Minibinder design notes: DUF2267 domain-containing protein

The target is a DUF2267 domain-containing protein from Actinomycetes: MNEIVELIRRRACLAESRDAERAAHAVLRTLSERISPEAAASLAVQLPAGLADDLRPGGGRGERFELEDFVGRIAHRADLTDPEAVHRAGVVLAVLGRETVQVADEVWDVLPEPLRHLVAARAA
The starting minibinder, 68 residues long: MSESLEELIEKFKKEFIFEAIILLEVIEKRLEESGGSEEEIEKSIEEIEEFVELKLRQLKQELEEHNA

Backbone model:
Amino acid sequence: MNEIVELIRRRACLAESRDAERAAHAVLRTLSERISPEAAASLAVQLPAGLADDLRPGGGRGERFELEDFVGRIAHRADLTDPEAVHRAGVVLAVLGRETVQVADEVWDVLPEPLRHLVAARAA
Amino acid sequence: MSESLEELIEKFKKEFIFEAIILLEVIEKRLEESGGSEEEIEKSIEEIEEFVELKLRQLKQELEEHNA
Repeated sequence: MNEIVELIRRRACLAESRDAERAAHAVLRTLSERISPEAAASLAVQLPAGLADDLRPGGGRGERFELEDFVGRIAHRADLTDPEAVHRAGVVLAVLGRETVQVADEVWDVLPEPLRHLVAARAA
Repeated sequence: MSESLEELIEKFKKEFIFEAIILLEVIEKRLEESGGSEEEIEKSIEEIEEFVELKLRQLKQELEEHNA
């Protein structure tokens, strides 16, 4: 169990570390589909190996996700309902933003705008 | 520990509002695509109820930890 996973578990009010890991994996794999290989590598070097592997080069062009698409991919990957996916993704992204020192703007630019607002509210 | 009760509640309110906006936009899109079928409406109501339950559980836990 790593420090990032434990932070996610606690802040998302989850009983098991496995649930936090699943949410983290789902978010990172979804991000990797739109961010460039450079942004993925920059983020991956700041993550534990288990999470860094999710950031495989996807050939992304930095295009922003549509909100339903982003939520839907995370819900599917983590086997969650949409309300659970929204909640856990917000926590995962907020923890990533706080625990990584230099997150490229490109990572945040691919997020749907409403989700960027949620992440900012959690960071405050 | 460093957060006042007022700060905790205000943060929760902002999170609640933005999560609600996100969920309702997802639901709106789903209902538009399905033509508003009775089944999709029922699913949407269940998700809204789940959302409220999840947020209440989160708030309760945060308040208990604040006092601990």
Every structure and every outcome below is a model's computed opinion of the interface; nothing here was measured at the bench.

1. The first mutant carried L23V + Q61F. L23, in helix 1 of the binder, rested on D82 and P83 of the target, while Q61, late in helix 2, touched the target's C13. Predicted binding was unchanged, so the starting design remained the running best. V23 kept P83, gave up D82 and reached V86 instead; F61 still met only C13. Elsewhere, the binder's E50 lost its contact with P83. The likely reason for the standstill is that one small nonpolar side chain stood in for another, while the larger ring at 61 found no additional target residue.

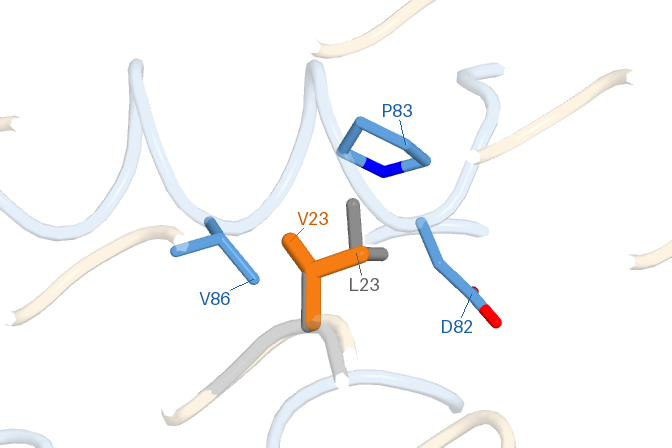
Close-up of L23V, with the old side chain gray, the new one orange, and target residues D82, P83 and V86 blue. The close-ups each come from a single predicted structure, whose polar contacts are dashed; the description keeps to bonds found in a majority of the models.

2. The next mutant was E50D + K55E, both edits in helix 2. E50 hydrogen-bonded to the target's T81 and lay against T81 and P83, though its negative charge sat near that of E84. K55 was close to the target's R122, positive near positive. The outcome was a large predicted loss, and the running best stood. Neither new side chain could be placed with confidence. The K55E swap should have suited R122 on charge alone, so charge at that position doesn't explain the result; the pair was never separated.

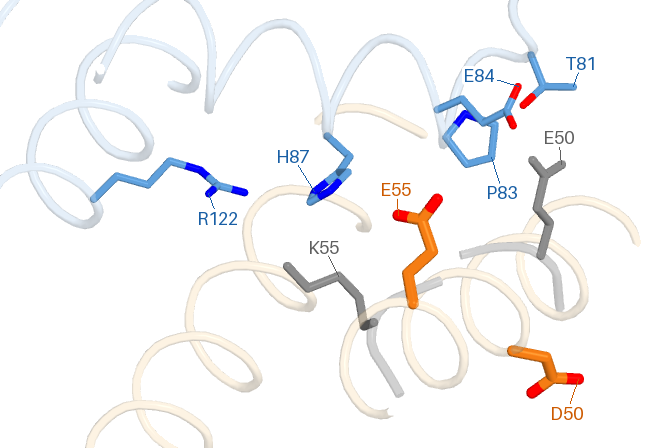
Close-up of E50D and K55E, laid onto the earlier design's pose, with target residues T81, P83, E84, H87 and R122.

3. L23Y + E47F came next. L23 covered the target's D82 and P83 from helix 1; E47, in helix 2, touched the same two residues but brought a negative charge close to D82. Predicted binding was greatly reduced, and the edits were dropped. Y23 still met D82 and P83, whereas F47 kept only a faint contact with P83. E50 also moved out of the neighborhood of the target's E84. Two bulky rings may have been hard to fit beside the same small patch, but the contacts alone don't account for so large a drop.

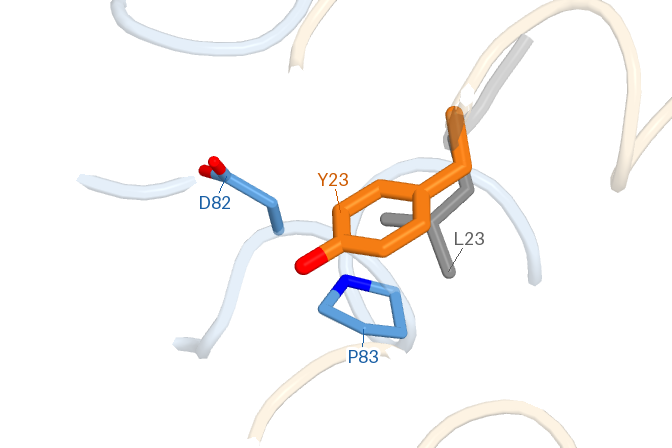
Close-up of L23Y, with target residues D82 and P83.

4. This mutant combined L23M + E50D. In the running best, L23 lay on the target's D82 and P83, and E50 held T81 by a hydrogen bond while also touching P83. A large predicted loss followed, leaving the running best in place. M23 kept both of its target contacts, but D50 only grazed T81 and P83, the binder shifted in its modelled position, and E47 lost P83. Aspartate carries the same charge as glutamate on a shorter side chain, so lost reach at position 50 is a plausible cause, though the two edits were tested together.

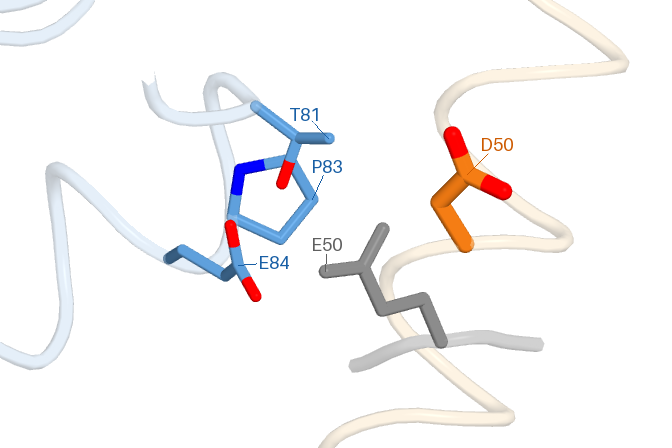
Close-up of E50D, with target residues T81, P83 and E84.

5. Three edits went in together: E25D + E50R + L54V. E25, in helix 1, touched the target's L67. In helix 2, E50 engaged T81 and P83 near E84, and L54, about one turn further on, covered P83 and E84. Predicted binding was greatly reduced, and the running best was kept. None of the three new side chains had a dependable position. Arginine should have eased the like-charge clash with E84, so simple charge matching does not explain the loss, and no single edit can be blamed.

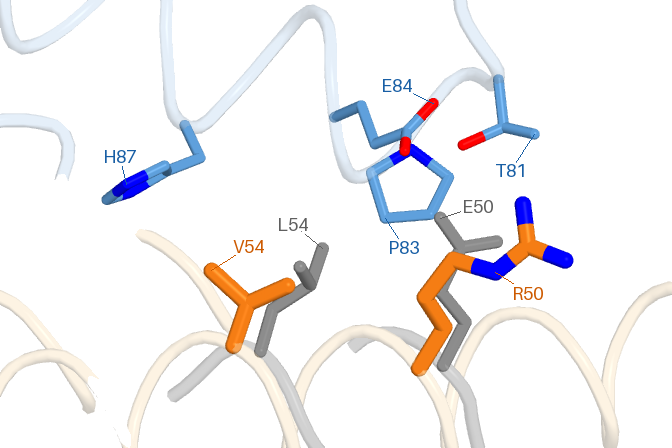
Close-up of E50R and L54V, with target residues T81, P83, E84 and H87.

6. I22L + E50R was the next mutant. I22, in the middle of helix 1, was buried among the target's L67, V86, P114, L115 and L118; E50 again began with its T81 hydrogen bond and its P83 contact. The result was a large predicted loss, so neither edit was carried forward. The model gave no trustworthy placement for L22 or R50. Leucine is as greasy as isoleucine and only differently shaped, which makes the bulkier, positively charged R50 the likelier problem, but this mutant can't prove it.

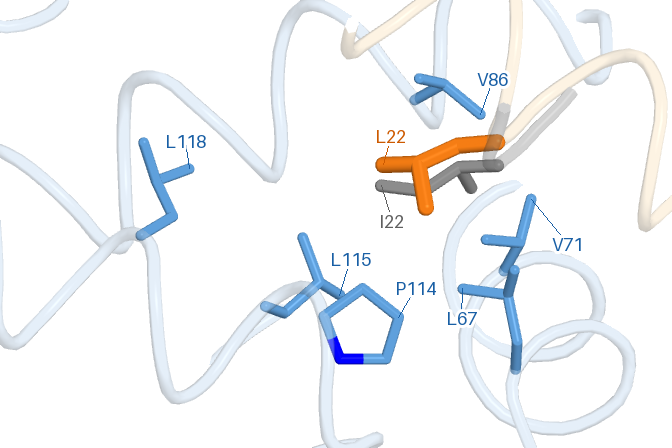
Close-up of I22L, with target residues L67, V71, V86, P114, L115 and L118.

7. E19V + E50R paired a helix 1 edit with the same arginine. E19 formed a salt bridge with the target's R122 and lay against V86, H87 and L118, while E50 served T81 and P83. Predicted binding fell sharply, and the running best did not change. Both new residues lacked a reliable pose. Valine cannot pair with R122, so a lost salt bridge probably contributed, alongside whatever R50 cost.

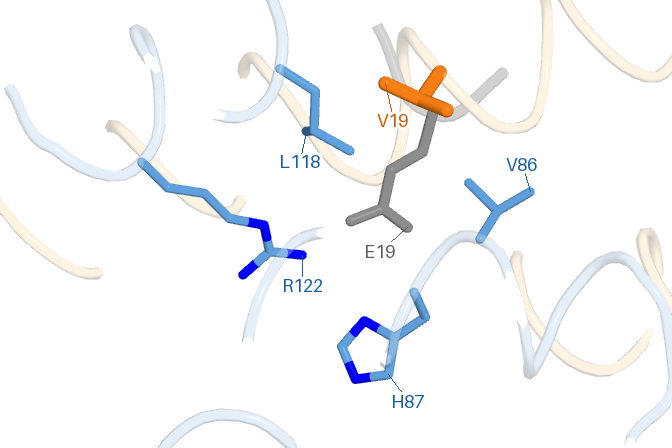
Close-up of E19V, laid onto the earlier design's pose, with target residues V86, H87, L118 and R122.

8. The mutant here was K11M + E19N, both in helix 1. K11 had no lasting contact with the target; E19 had its salt bridge to R122 and its contacts with V86, H87 and L118. There was a large predicted loss, and the running best carried on. Neither M11 nor N19 was placed with confidence. Asparagine is polar but uncharged, so it could not replace the salt bridge to R122, which is the more likely cause given how little K11 touched.

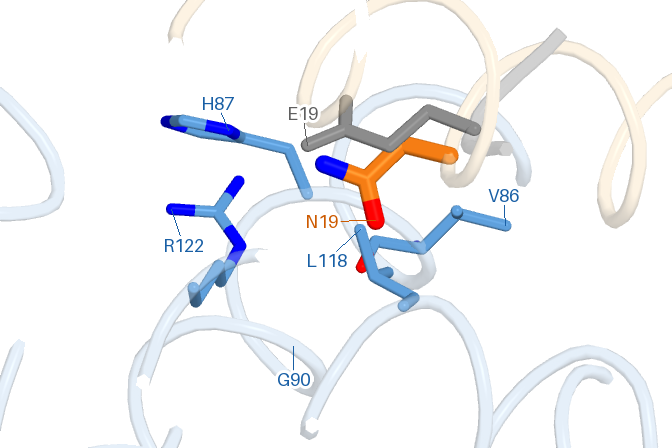
Close-up of E19N, laid onto the earlier design's pose, with target residues V86, H87, G90, L118 and R122.

9. F18M + E19A + R30Q changed three helix 1 residues. F18 covered the target's H117, L118 and A121; E19 paired with R122; R30 formed a salt bridge with D82. The outcome was another large predicted loss, with the running best retained. No new side chain had a credible position. The mutant gave up an aromatic ring and both charged partners at once, so a combined loss seems likely, with no way to divide it among the three.

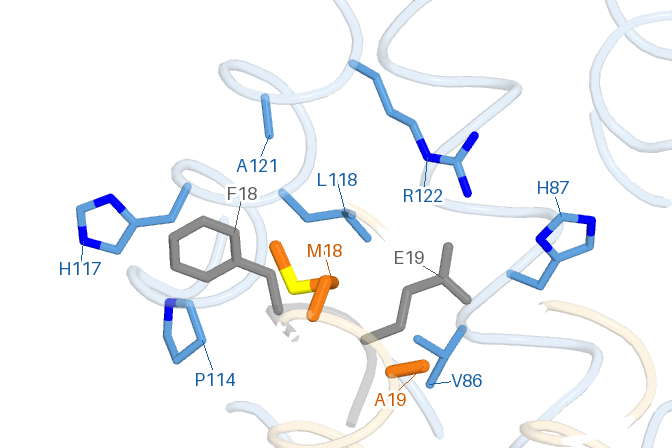
Close-up of F18M and E19A, laid onto the earlier design's pose, with target residues V86, H87, P114, H117, L118, A121 and R122.

10. E15G + E47H followed. E15, one turn before E19 in helix 1, made a salt bridge with the target's R122. E47, in helix 2, touched D82 and P83 despite sharing D82's negative charge. Predicted binding was much reduced, and the running best was unaltered. Both replacements were left without a dependable pose. Glycine tends to loosen a helix, which may have hurt more than the missing charge, though H47 could also have played a part.

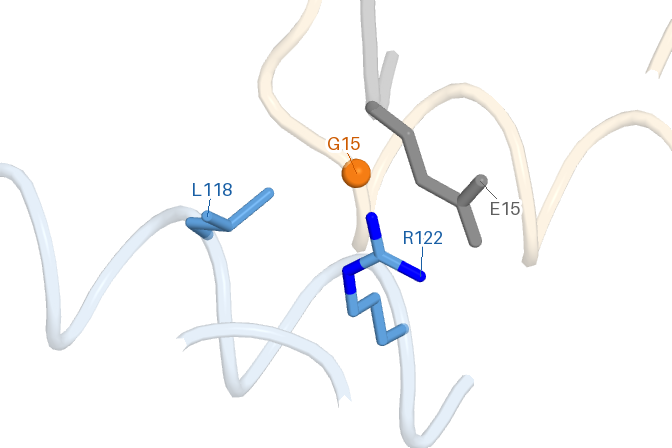
Close-up of E15G, laid onto the earlier design's pose, with target residues L118 and R122.

11. Next came K14S + L23K + K29R, all in helix 1. K14 only brushed the target's A121, L23 lay on D82 and P83, and K29 rested against E68. This gave a large predicted loss, and none of the edits was kept. The modelled positions of all three were unreliable. K29R preserved the positive charge facing E68, so it is a less obvious culprit than L23K, which put a charge where a nonpolar side chain had met P83.

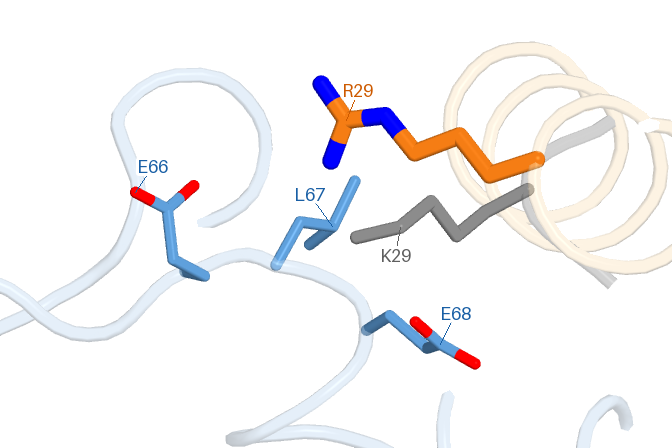
Close-up of K29R, laid onto the earlier design's pose, with target residues E66, L67 and E68.

12. E50Q + L54Y + E65M altered helix 2. E50 bonded to the target's T81 and touched P83, L54 covered P83 and E84, and E65 had no steady contact. A large predicted loss resulted, and the running best stayed put. Q50 kept the T81 hydrogen bond but lost P83. Y54 gained a hydrogen bond and contact with H87 while leaving P83 and E84; M65 still touched nothing steadily. The shared loss of P83 is the likeliest reason, since the hydrogen bonds present did not rescue the mutant.

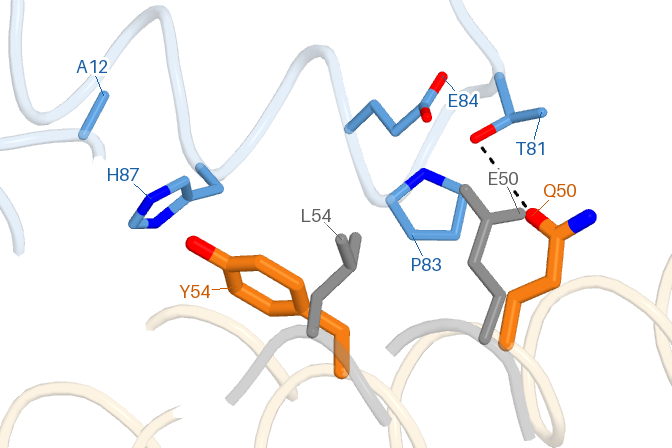
Close-up of E50Q and L54Y, with target residues A12, T81, P83, E84 and H87.

13. The mutant E33R + E50A joined the end of helix 1 to helix 2. E33 sat near the target's E68, two negative charges together, and E50 had its usual hold on T81 and P83. Predicted binding was reduced, clearly but less drastically than in the mutant before it, and the running best stood. R33 did form a salt bridge with E68, yet A50 had no lasting target contact. Alanine is probably too small to reach T81 or P83, and the new salt bridge did not make up for that.

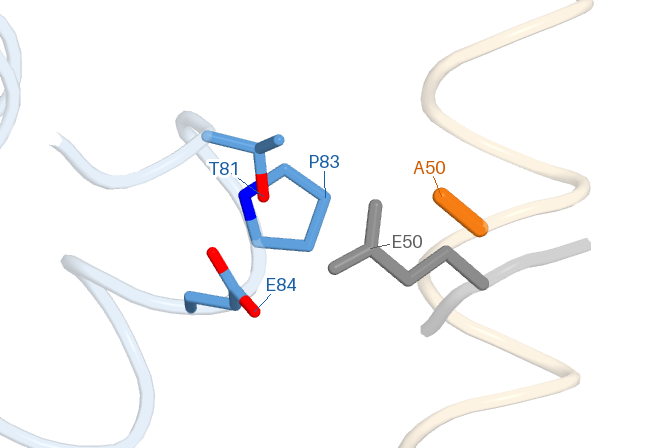
Close-up of E50A, with target residues T81, P83 and E84.

14. E15S + Q58F was tried next. E15 held a salt bridge with the target's R122 from helix 1, and Q58, one turn after L54 in helix 2, only skimmed C13 and H87. The mutant showed a predicted gain and became the running best. F58 now lay firmly against A12, C13 and H87; S15 kept just light touches on L118, A121 and R122, and the binder's K14 picked up A121. The larger aromatic surface of F58 is the likely source, while E19 could still pair with R122, but the two edits were not tested apart.

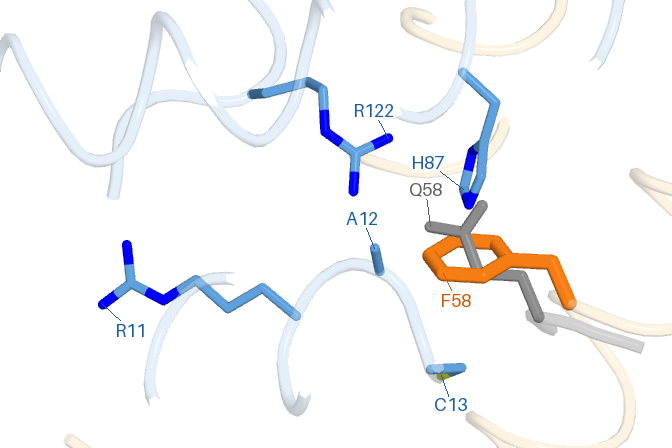
Close-up of Q58F, with target residues R11, A12, C13, H87 and R122.

15. On that design, S4T + E47A was made. S4, in the loop ahead of helix 1, had no steady target contact; E47 touched D82 and P83 with its charge close to D82's. Another predicted gain followed, and this mutant became the running best. T4 still touched nothing steadily. A47 kept P83, and the binder's R30 gained a salt bridge with the target's E68, although L54 lost H87. Removing a negative charge beside D82 is the likely benefit.

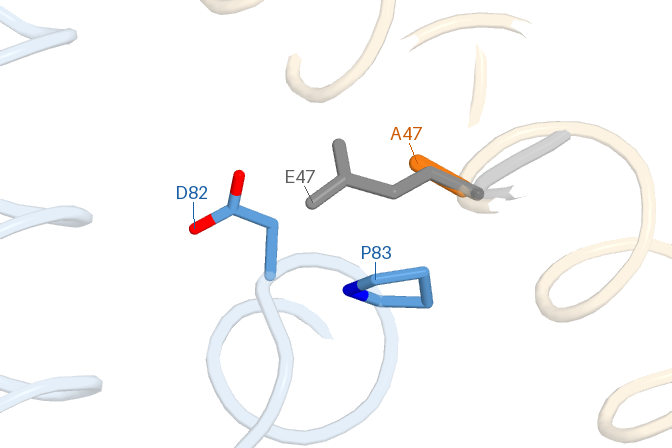
Close-up of E47A, with target residues D82 and P83.

16. L54M + E62R followed, both in helix 2. L54 covered the target's P83 and E84, and E62 was in slight contact with C13. Predicted binding was unchanged, so the running best was not replaced. M54 kept P83 and E84 and added H87, R62 met C13 more fully, and F58 gained A12. Against that, L23 lost D82 and A47 lost P83. The new contacts may simply have been offset by the lost ones.

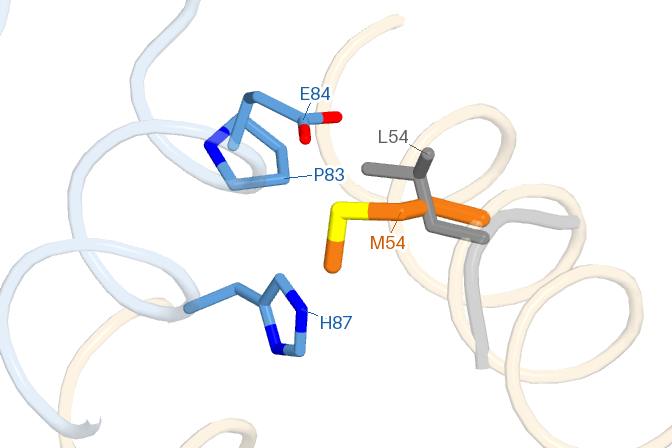
Close-up of L54M, with target residues P83, E84 and H87.

17. The mutant E19Y + E25V returned to helix 1. E19 held the salt bridge to the target's R122 along with V86, H87 and L118, and E25 lay against L67. The result was a large predicted loss, and the edits were discarded. Neither Y19 nor V25 had a reliable position. Tyrosine brings size and an aromatic ring but no negative charge for R122, a likely reason, with E25V an untested contributor.

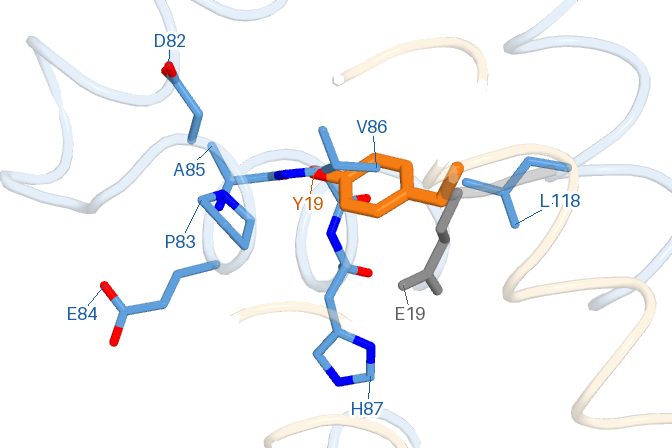
Close-up of E19Y, laid onto the earlier design's pose, with target residues D82, P83, E84, A85, V86, H87 and L118.

18. The last mutant was I22V + E50T + L54M. I22 was buried among the target's L67, V86, P114, L115 and L118; E50 bonded to T81 and touched P83 near the like charge of E84; L54 covered P83 and E84. It brought a predicted gain and became the running best. V22 kept all its neighbors except L115, T50 gave up T81 but held P83, and M54 added H87. T50 probably helped by keeping P83 without a negative charge near E84, though the three edits were not separated.

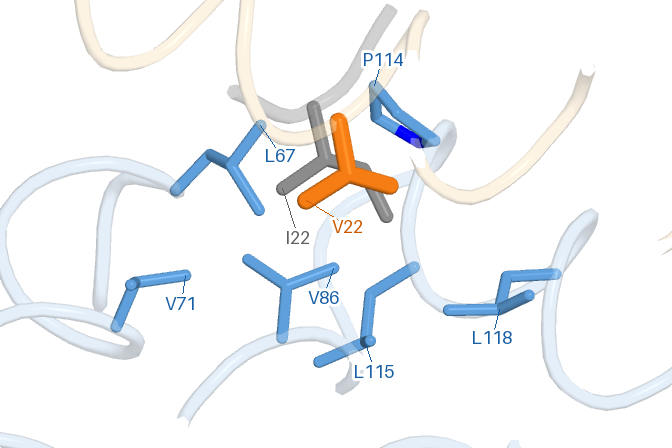
Close-up of I22V, with target residues L67, V71, V86, P114, L115 and L118.

This last mutant was the best design overall, with a large predicted gain over the start and a confidently modelled interface: MSETLEELIEKFKKSFIFEAIVLLEVIEKRLEESGGSEEEIEKSIEAIETFVEMKLRFLKQELEEHNA

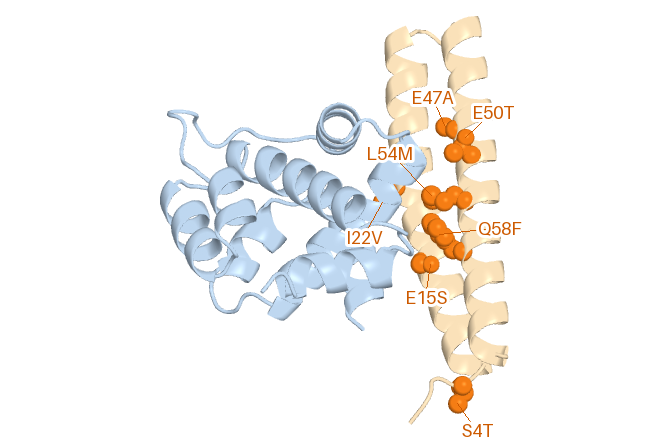
The whole final complex, with the target pale blue, the binder pale orange, and the side chains that differ from the start shown as orange spheres.

What this target wants from a binder

The predictions favor a helix 1 with a nonpolar face. V22 and V26 sit around the target's L67 and V86 or V71, and F18 covers H117, L118 and A121. V26 was never varied, and F18M was tried only among other edits, so those two rest on their contacts. At position 19 the predictions favor glutamate, which pairs with R122: valine, asparagine, alanine and tyrosine all came with large predicted losses, though always in company. E15, by contrast, looked dispensable as serine, but not as glycine in the one mutant that carried it. R30, facing D82 and E68, suits a positive charge.

In helix 2, P83 is the recurring partner. Position 50 seems to want a small side chain that still reaches it: threonine did, while alanine, glutamine and aspartate lost or nearly lost it, and arginine never gave a reliable pose. Position 54 favors a flexible nonpolar residue such as methionine, and 58 an aromatic ring against C13 and H87. At 47, alanine was favored over a negative charge near D82.

What to avoid, on these predictions, is removing the charge at 19, adding bulk or positive charge at 50, and trading contact with P83 for a lone hydrogen bond. Most edits were tested in groups, so these remain leanings to be checked one change at a time.